Scientist: The target is the DNA repair protein RadC from Empedobacter. Where does our nanobody sit on it?

Target: MQNIIVSEFSTEYKLKAVKNESFELNKIVNNHNQSELILRSLYDGSIMIYESFFVLFLDNSLRVKGFLKVSQGGLTQTSVDVRVIFNAALNCLATGLIISHNHPSGKLEPSQADIRITQKIKEGCEILDINLIDHIIITEFDSYSFLENKIL

Starting nanobody: EVQLVESGGGLVQPGGSLRLSCAASGFNLSFYAMSWVRQAPGKGLEWVADIKASGRKTYYVDSVKGRFTISRDNAKKSLYLQMNSLRAEDTAVYYCARRAYGKPGTLDFDHRGQGTLVTVSS

Structure prediction before any mutation:
Amino acid sequence: MQNIIVSEFSTEYKLKAVKNESFELNKIVNNHNQSELILRSLYDGSIMIYESFFVLFLDNSLRVKGFLKVSQGGLTQTSVDVRVIFNAALNCLATGLIISHNHPSGKLEPSQADIRITQKIKEGCEILDINLIDHIIITEFDSYSFLENKIL
Amino acid sequence: EVQLVESGGGLVQPGGSLRLSCAASGFNLSFYAMSWVRQAPGKGLEWVADIKASGRKTYYVDSVKGRFTISRDNAKKSLYLQMNSLRAEDTAVYYCARRAYGKPGTLDFDHRGQGTLVTVSS
Repeated sequence: MQNIIVSEFSTEYKLKAVKNESFELNKIVNNHNQSELILRSLYDGSIMIYESFFVLFLDNSLRVKGFLKVSQGGLTQTSVDVRVIFNAALNCLATGLIISHNHPSGKLEPSQADIRITQKIKEGCEILDINLIDHIIITEFDSYSFLENKIL
Repeated sequence: EVQLVESGGGLVQPGGSLRLSCAASGFNLSFYAMSWVRQAPGKGLEWVADIKASGRKTYYVDSVKGRFTISRDNAKKSLYLQMNSLRAEDTAVYYCARRAYGKPGTLDFDHRGQGTLVTVSS
């Protein structure tokens, strides 16, 4: 056994949760209807205008800890960086995620890109012991749940 | 090709019941809100009921509330209308319709079937 004291310079990193904005919504999300209600409130009237991607961060009791607007793109596509999602999830110690985006067209069908990003986020969640609870597509008058349609 | 095929119509006495079915093919039913609409003899189309894509929310015209129940089974690609306490004024051709992306309670649909006749008479 070798006892060596390493004297090289090093940096200590600390976890820090920083609120961007506070909100008071339904604190517990037990079903699709409650998820949809909260998610619709985040889109701020943009559902028919441009695509946005949101994440709700939940604790073990399904209480909303916070949310993140991951991207806001043009009318046809948004860019979703999973590192941004997981950085936020780890900093707020989320144990569950609900992800959501909207289709300004009103069509509920997920695109192949929607399916691929969902799979990527699910894989990251599995590695980090975070539960990907659902992906919910929002349109003006309806919504689509990946979980309910067994494609999660 | 989108197809909607209604069945279950027939002759029934006032106060009786019928269950209409609609078989959907050529598209994924789970992506669409659906409607039942009807056309009485010599009259225009009347909206009857809506159901959202998930089946969790339903809407009815006032004249059928409490008597009719719309339901769906996305796995079986089917839409249903349970009609109870039927009245003579419910006599019509009933159509299953796939909604366009508009507000519930409108005649905004992009496809409908050929219809099934319901006759309520003694």

Colleague: On a short strand and neighbouring loops and helix. Computation, not measurement, supplies the structures and decides whether each mutation strengthens, weakens or maintains binding. Numbering is sequential along each chain. Mutated residues are always the nanobody's, and the partners they touch are RadC's.

Scientist: What does p.Phe31Tyr + p.Ala33Gly + p.Gly102Ser do?

Colleague: In CDR1, Phe31 rests against Glu109, Pro110 and Tyr144, and Ala33 grazes Asp142. Gly102 in CDR3 brushes Phe141. The trio is predicted to diminish binding greatly, so the starting design remains the parent. No reliable bound arrangement emerges to explain why.

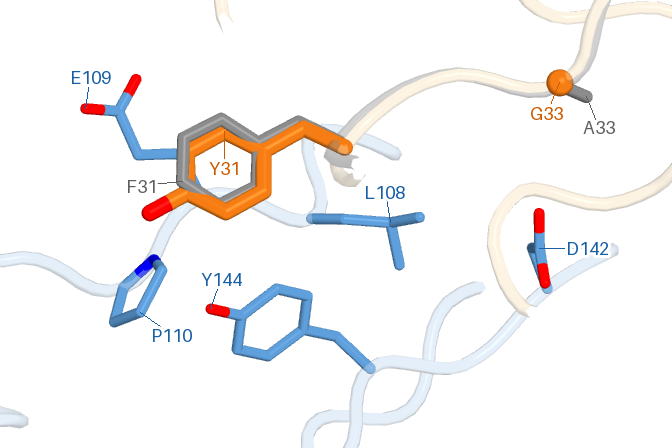
Mutations p.Phe31Tyr + p.Ala33Gly overlaid on the parent's pose near RadC Glu109, Asp142 and Tyr144, with old side chains gray, new ones orange and target residues blue. The close-ups each come from a single predicted structure, whose polar contacts are dashed; a bond that most other predictions lack is treated as absent in the text.

Scientist: And p.Lys52Arg?

Colleague: Lys52 in CDR2 lies against Asp142. Arginine is predicted to boost binding, and this becomes the parent. It forms salt bridges with Glu36 and Asp142, despite RadC's positive Arg40 nearby. Its broad guanidinium group probably reaches these acids more readily than lysine's amine.

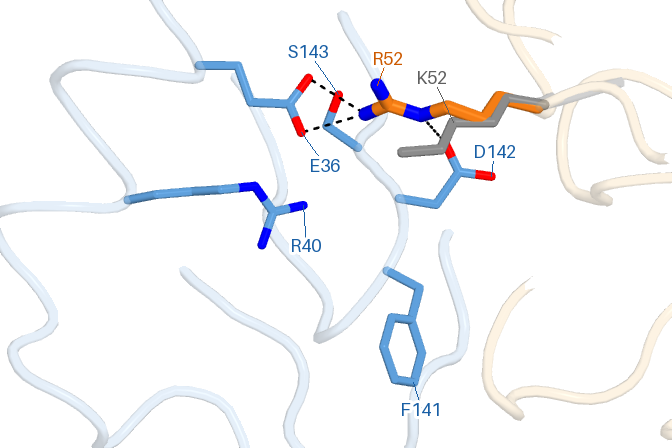
Mutation p.Lys52Arg beside RadC Glu36, Arg40 and Asp142.

Scientist: How about p.Phe31Tyr + p.Arg56Tyr + p.Arg99Asn?

Colleague: Phe31 covers Glu109, Pro110 and Tyr144, Arg56 in CDR2 pairs with Glu148, and Arg99 in CDR3 has no lasting partner. A boost in binding is predicted, and all three carry forward. Tyr31 keeps the same neighbours, and Asn99 stays unengaged. Tyr56 lies against His32 and Asn33 and hydrogen-bonds to Glu36, while the nanobody's Arg52 loses its Glu36 bridge and its proximity to Arg40. A hydroxyl-bearing ring may suit that helix, though this round cannot apportion credit.

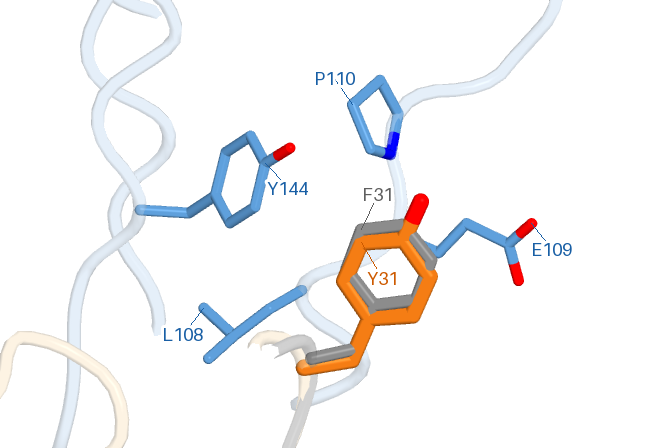
Mutation p.Phe31Tyr beside RadC Glu109, Pro110 and Tyr144.

Scientist: What happens with p.Arg52Phe + p.Tyr101Gly + p.Gly102Tyr?

Colleague: Arg52 now touches Asp142 and hydrogen-bonds to Phe141's backbone. In CDR3, Tyr101 covers Gly106 and Lys107, and Gly102 skims Phe141. Predicted binding diminishes sharply. Phe52 touches Phe141 and Asp142 without the hydrogen bond, Gly101 disengages, and Tyr102 hardly reaches Phe141. The losses apparently outweigh a new bond from the nanobody's Lys57 to Phe141's backbone.

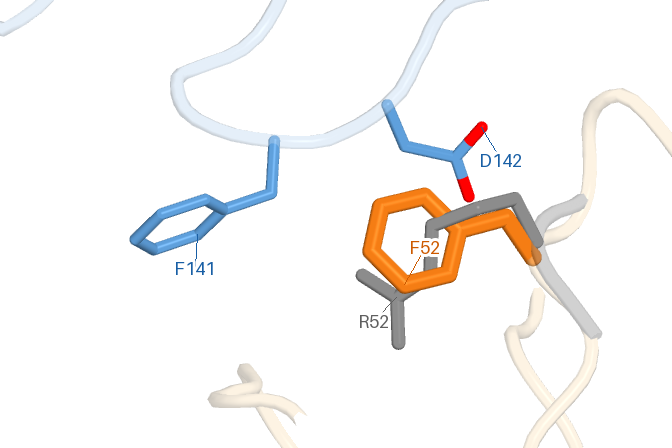
Mutation p.Arg52Phe beside RadC Phe141 and Asp142.

Scientist: And p.Tyr31His + p.Tyr56Asn + p.Lys103Leu?

Colleague: Tyr31 occupies the patch around Pro110, Tyr56 the helix, and Lys103 in CDR3 leans on Phe141. These mutations are predicted to diminish binding severely. The nanobody's placement becomes uncertain, so blaming the loss of two large rings is only a guess.

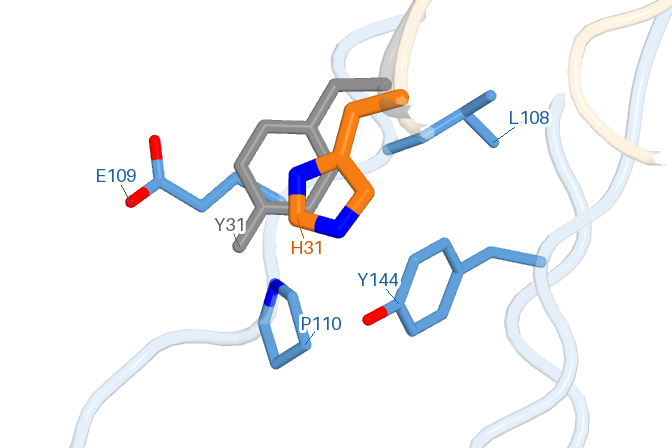
Mutation p.Tyr31His overlaid on the parent's pose near RadC Glu109, Pro110 and Tyr144.

Scientist: What about p.Ser30Thr alone?

Colleague: Ser30 in CDR1 grazes Tyr144 and Asn149. Predicted binding is essentially unchanged, and the parent stays. Threonine touches both just as lightly, so its extra methyl seems to add little.

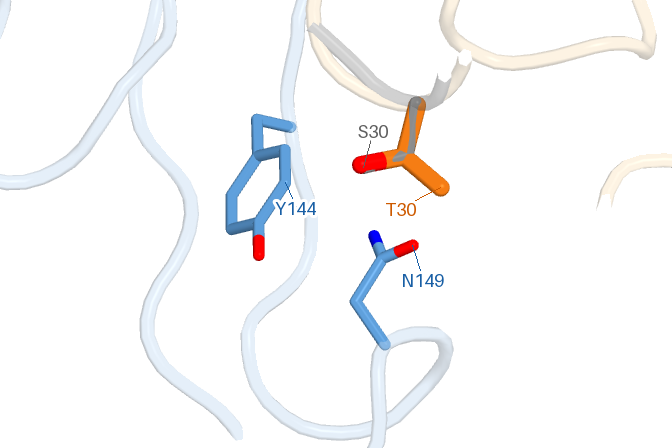
Mutation p.Ser30Thr beside RadC Tyr144 and Asn149.

Scientist: How does p.Ser30Asn + p.Tyr31His + p.Tyr56Gln fare?

Colleague: Ser30 has those light contacts, Tyr31 covers the Pro110 patch, and Tyr56 engages His32, Asn33 and Glu36. Binding is predicted to diminish greatly. Asn30 gains a hydrogen bond to Asn149, but His31 loses Pro110 and Gln56 keeps only Asn33. A peripheral bond probably cannot replace the tyrosines' broad contact.

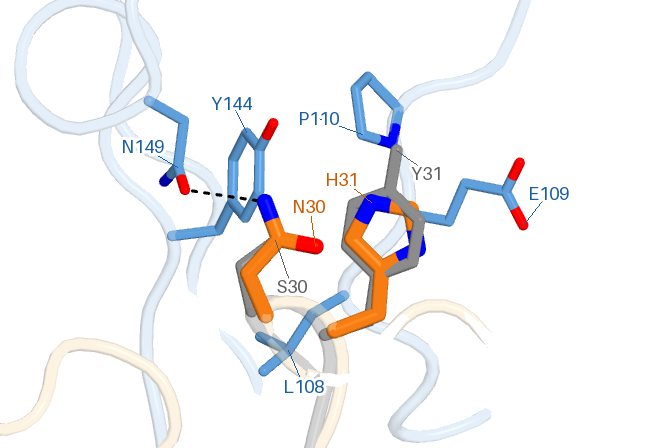
Mutations p.Ser30Asn + p.Tyr31His beside RadC Pro110, Tyr144 and Asn149.

Scientist: And p.Tyr31Arg by itself?

Colleague: Tyr31 sits against Glu109, Pro110 and Tyr144. Arginine is predicted to diminish binding steeply. It keeps Tyr144 and forms a salt bridge with Glu109, yet loses Pro110. Aromatic faces fit well against proline rings, and that fit seems to matter more here than pairing charges.

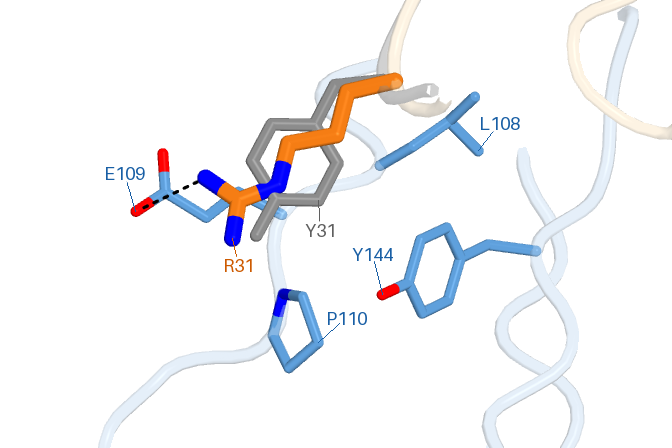
Mutation p.Tyr31Arg beside RadC Glu109, Pro110 and Tyr144.

Scientist: What of p.Tyr31Thr + p.Ala33His + p.Ser54Tyr?

Colleague: Tyr31 holds that same patch, Ala33 brushes Asp142, and Ser54 in CDR2 skims His32, Asp142, Ser143 and Glu148. The prediction is greatly diminished binding, with no dependable placement. Losing the ring at 31 or crowding the two small positions could be responsible.

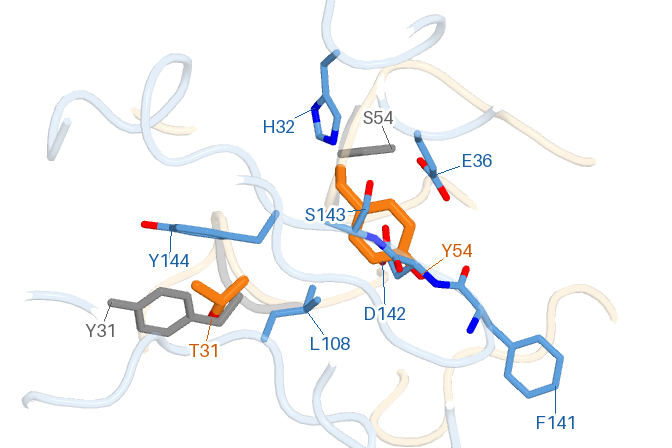
Mutations p.Tyr31Thr + p.Ser54Tyr overlaid on the parent's pose near RadC His32, Asp142 and Tyr144.

Scientist: And p.Ser30Thr + p.Arg52Lys + p.Tyr101Phe?

Colleague: Ser30 grazes Tyr144 and Asn149, Arg52 engages Phe141's backbone and Asp142, and Tyr101 covers Gly106 and Lys107. This set is predicted to diminish binding. Thr30 settles against Asn149, Lys52 keeps arginine's contacts, and Phe101 retains only Gly106. Arginine's earlier advantage makes lysine a suspect, though the contacts here don't show why.

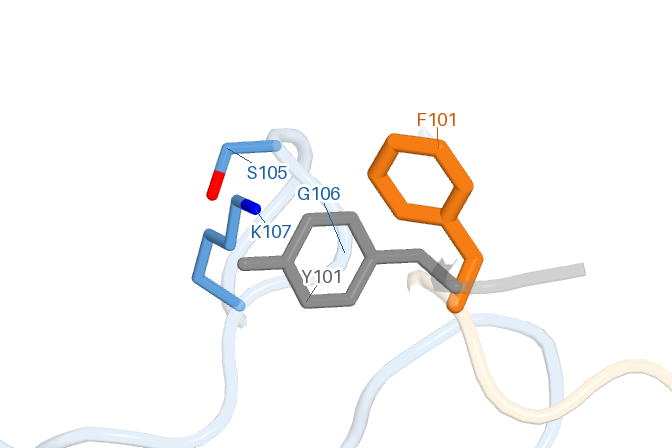
Mutation p.Tyr101Phe beside RadC Ser105, Gly106 and Lys107.

Scientist: What does p.Gly102Gln do?

Colleague: Gly102 only brushes Phe141. Binding is expected to stay about level, so the parent is kept. Glutamine touches Phe141 just as faintly, suggesting there is room here but little to grip.

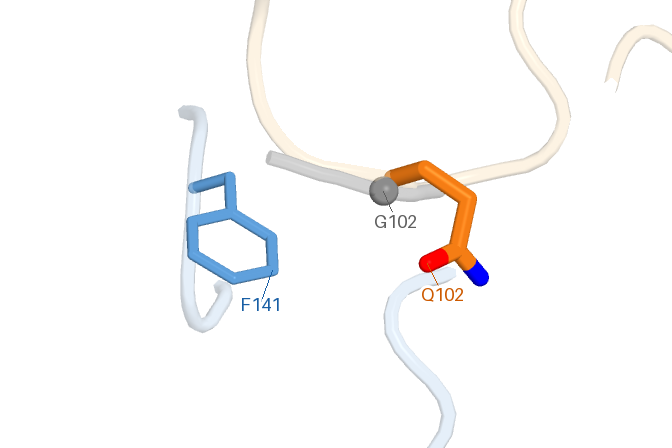
Mutation p.Gly102Gln beside RadC Phe141.

Scientist: How about p.Leu29Phe + p.Tyr56Arg + p.Lys103Tyr?

Colleague: Leu29 in CDR1 has no stable partner, Tyr56 engages the helix, and Lys103 rests on Phe141. Together the mutations are predicted to diminish binding drastically. Without a trustworthy complex, the cause remains open.

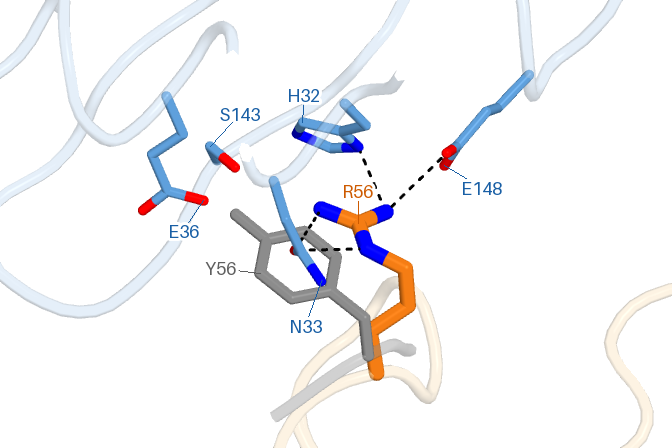
Mutation p.Tyr56Arg with RadC His32, Asn33 and Glu36.

Scientist: And p.Tyr31Trp + p.Lys57Met + p.Lys103Met?

Colleague: Tyr31 covers the Pro110 patch, Lys57 in CDR2 grazes Glu36, and Lys103 meets Phe141. Modelled binding diminishes. Trp31 misses Pro110, Met57 skims Glu36, Phe141 and Asp142, and Met103 keeps Phe141. The nanobody's Arg52 also loses its bond to Phe141's backbone. Ring shape may matter at 31, but that mutation isn't isolated.

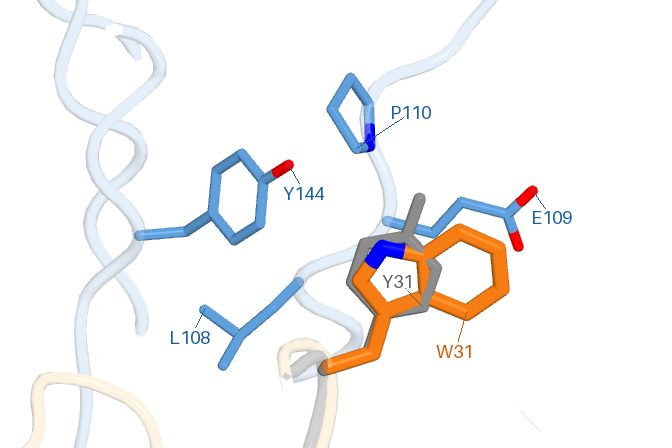
Mutation p.Tyr31Trp beside RadC Glu109, Pro110 and Tyr144.

Scientist: What happens with p.Ser30Thr + p.Ser54Ala + p.Tyr101Phe?

Colleague: Ser30 lightly touches Tyr144 and Asn149, Ser54 skims the Asp142 area, and Tyr101 covers Gly106 and Lys107. The combination is predicted to boost binding and becomes the parent. Thr30 rests against Asn149, Ala54's backbone hydrogen-bonds to Asp142, and Phe101 keeps both loop contacts. Alanine may let CDR2 sit closer, though no single mutation can claim the gain.

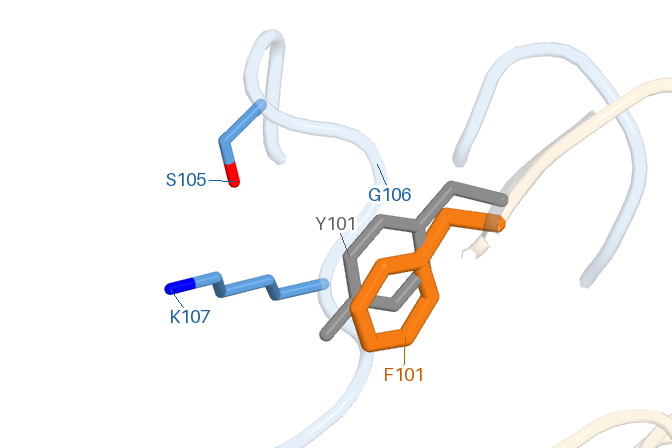
Mutation p.Tyr101Phe with RadC Ser105, Gly106 and Lys107.

Scientist: And p.Tyr56Arg alone?

Colleague: Tyr56 still lies against His32 and Asn33 and bonds to Glu36. Restoring arginine is predicted to diminish binding. It keeps only Asn33, and the nanobody's Ala54 loses its bond to Asp142. Tyrosine probably both fits the helix and steadies its own loop.

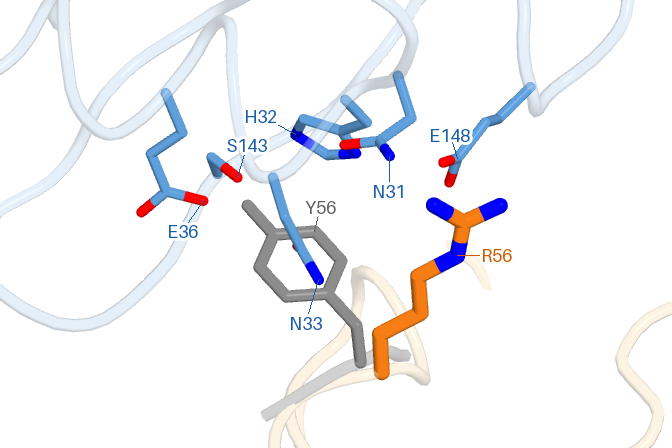
Mutation p.Tyr56Arg beside RadC His32, Asn33, Glu36 and Glu148.

Scientist: How does p.Arg52Phe + p.Lys57Asp + p.Gly102Ile fare?

Colleague: Arg52 touches Asp142, Lys57 now forms a salt bridge with Glu36 near Arg40, and Gly102 brushes Phe141. Computed binding diminishes greatly, and no convincing arrangement appears. Removing two positive charges and adding a negative one plausibly suits these acids poorly.

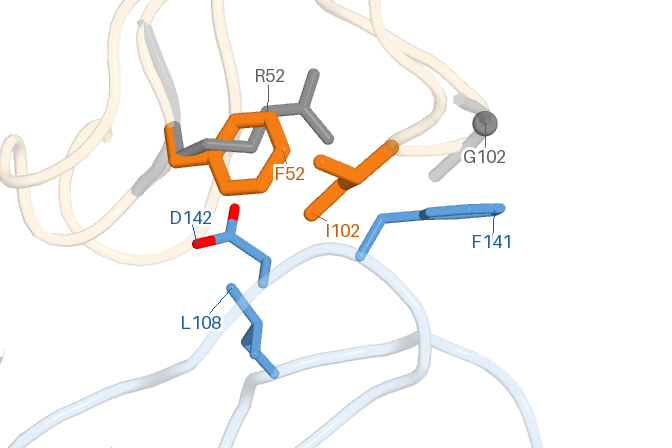
Mutations p.Arg52Phe + p.Gly102Ile overlaid on the parent's pose near RadC Leu108, Phe141 and Asp142.

Scientist: What about p.Arg52Phe + p.Phe101Val + p.Pro104Asp?

Colleague: Arg52 meets Asp142, Phe101 covers Gly106 and Lys107, and Pro104 in CDR3 lies on Phe141. This round is predicted to diminish binding sharply. The new contacts are uncertain, but lost ring surface, an acid beside Phe141 or the missing arginine could each contribute.

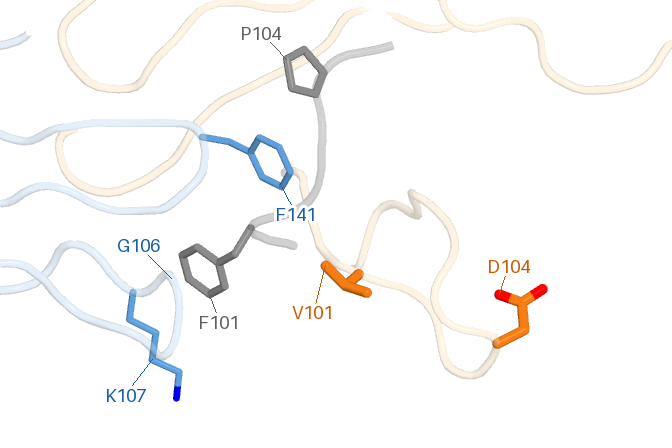
Mutations p.Phe101Val + p.Pro104Asp overlaid on the parent's pose near RadC Gly106, Lys107 and Phe141.

Scientist: And p.Tyr31Asn + p.Arg52Gly + p.Lys103Gly?

Colleague: The old residues touch the Pro110 patch, Asp142 and Phe141, respectively. Severely diminished binding is predicted. The nanobody finds no clear position, probably because all three CDRs lose contact surface at once.

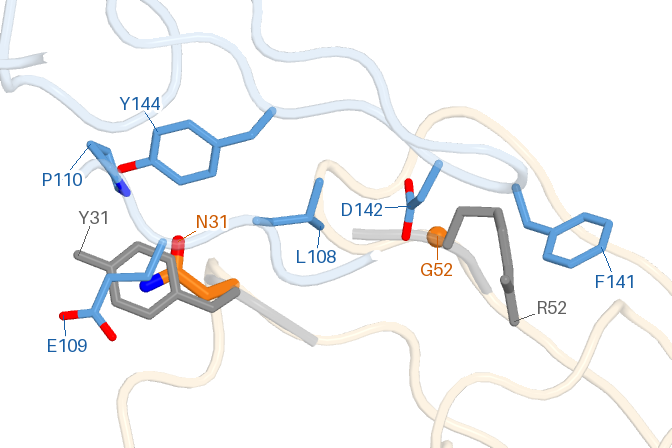
Mutations p.Tyr31Asn + p.Arg52Gly overlaid on the parent's pose near RadC Pro110, Asp142 and Tyr144.

Scientist: Which design comes out best?

Colleague: The one carrying p.Ser30Thr + p.Phe31Tyr + p.Lys52Arg + p.Ser54Ala + p.Arg56Tyr + p.Arg99Asn + p.Tyr101Phe. It is predicted to bind far better than the start, with a confidently modelled interface.

Its sequence: EVQLVESGGGLVQPGGSLRLSCAASGFNLTYYAMSWVRQAPGKGLEWVADIRAAGYKTYYVDSVKGRFTISRDNAKKSLYLQMNSLRAEDTAVYYCARNAFGKPGTLDFDHRGQGTLVTVSS

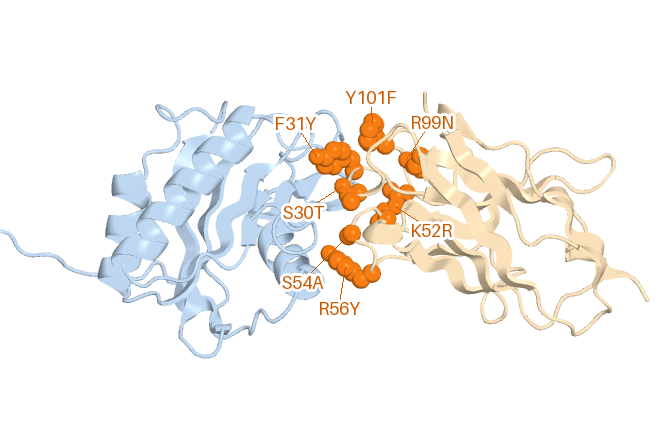
The final complex, with RadC pale blue, the nanobody pale orange and side chains that differ from the start as orange spheres.

Scientist: So what does RadC want from a binder?

Colleague: The predictions favor three nanobody side chains most clearly, each supported by a single mutation. Position 31 wants a tyrosine-like ring against Glu109, Pro110 and Tyr144. Position 52 prefers arginine beside Asp142, and 56 prefers tyrosine, lying against His32 and Asn33 and bonding to Glu36.

With less direct evidence, they favor small residues at nanobody positions 53 and 54, whose backbones bond to Asp142, and lysine at 57 facing Glu36. CDR3 does best with a ring at 101 over Gly106 and Lys107, and with its Lys103 and Pro104 against RadC's Phe141. Positions 30 and 102 tolerate some change. Avoid trading the rings at 31 or 56 for charge just because acids lie nearby, and be wary of shrinking those rings or stripping positive charge from 52 and 57.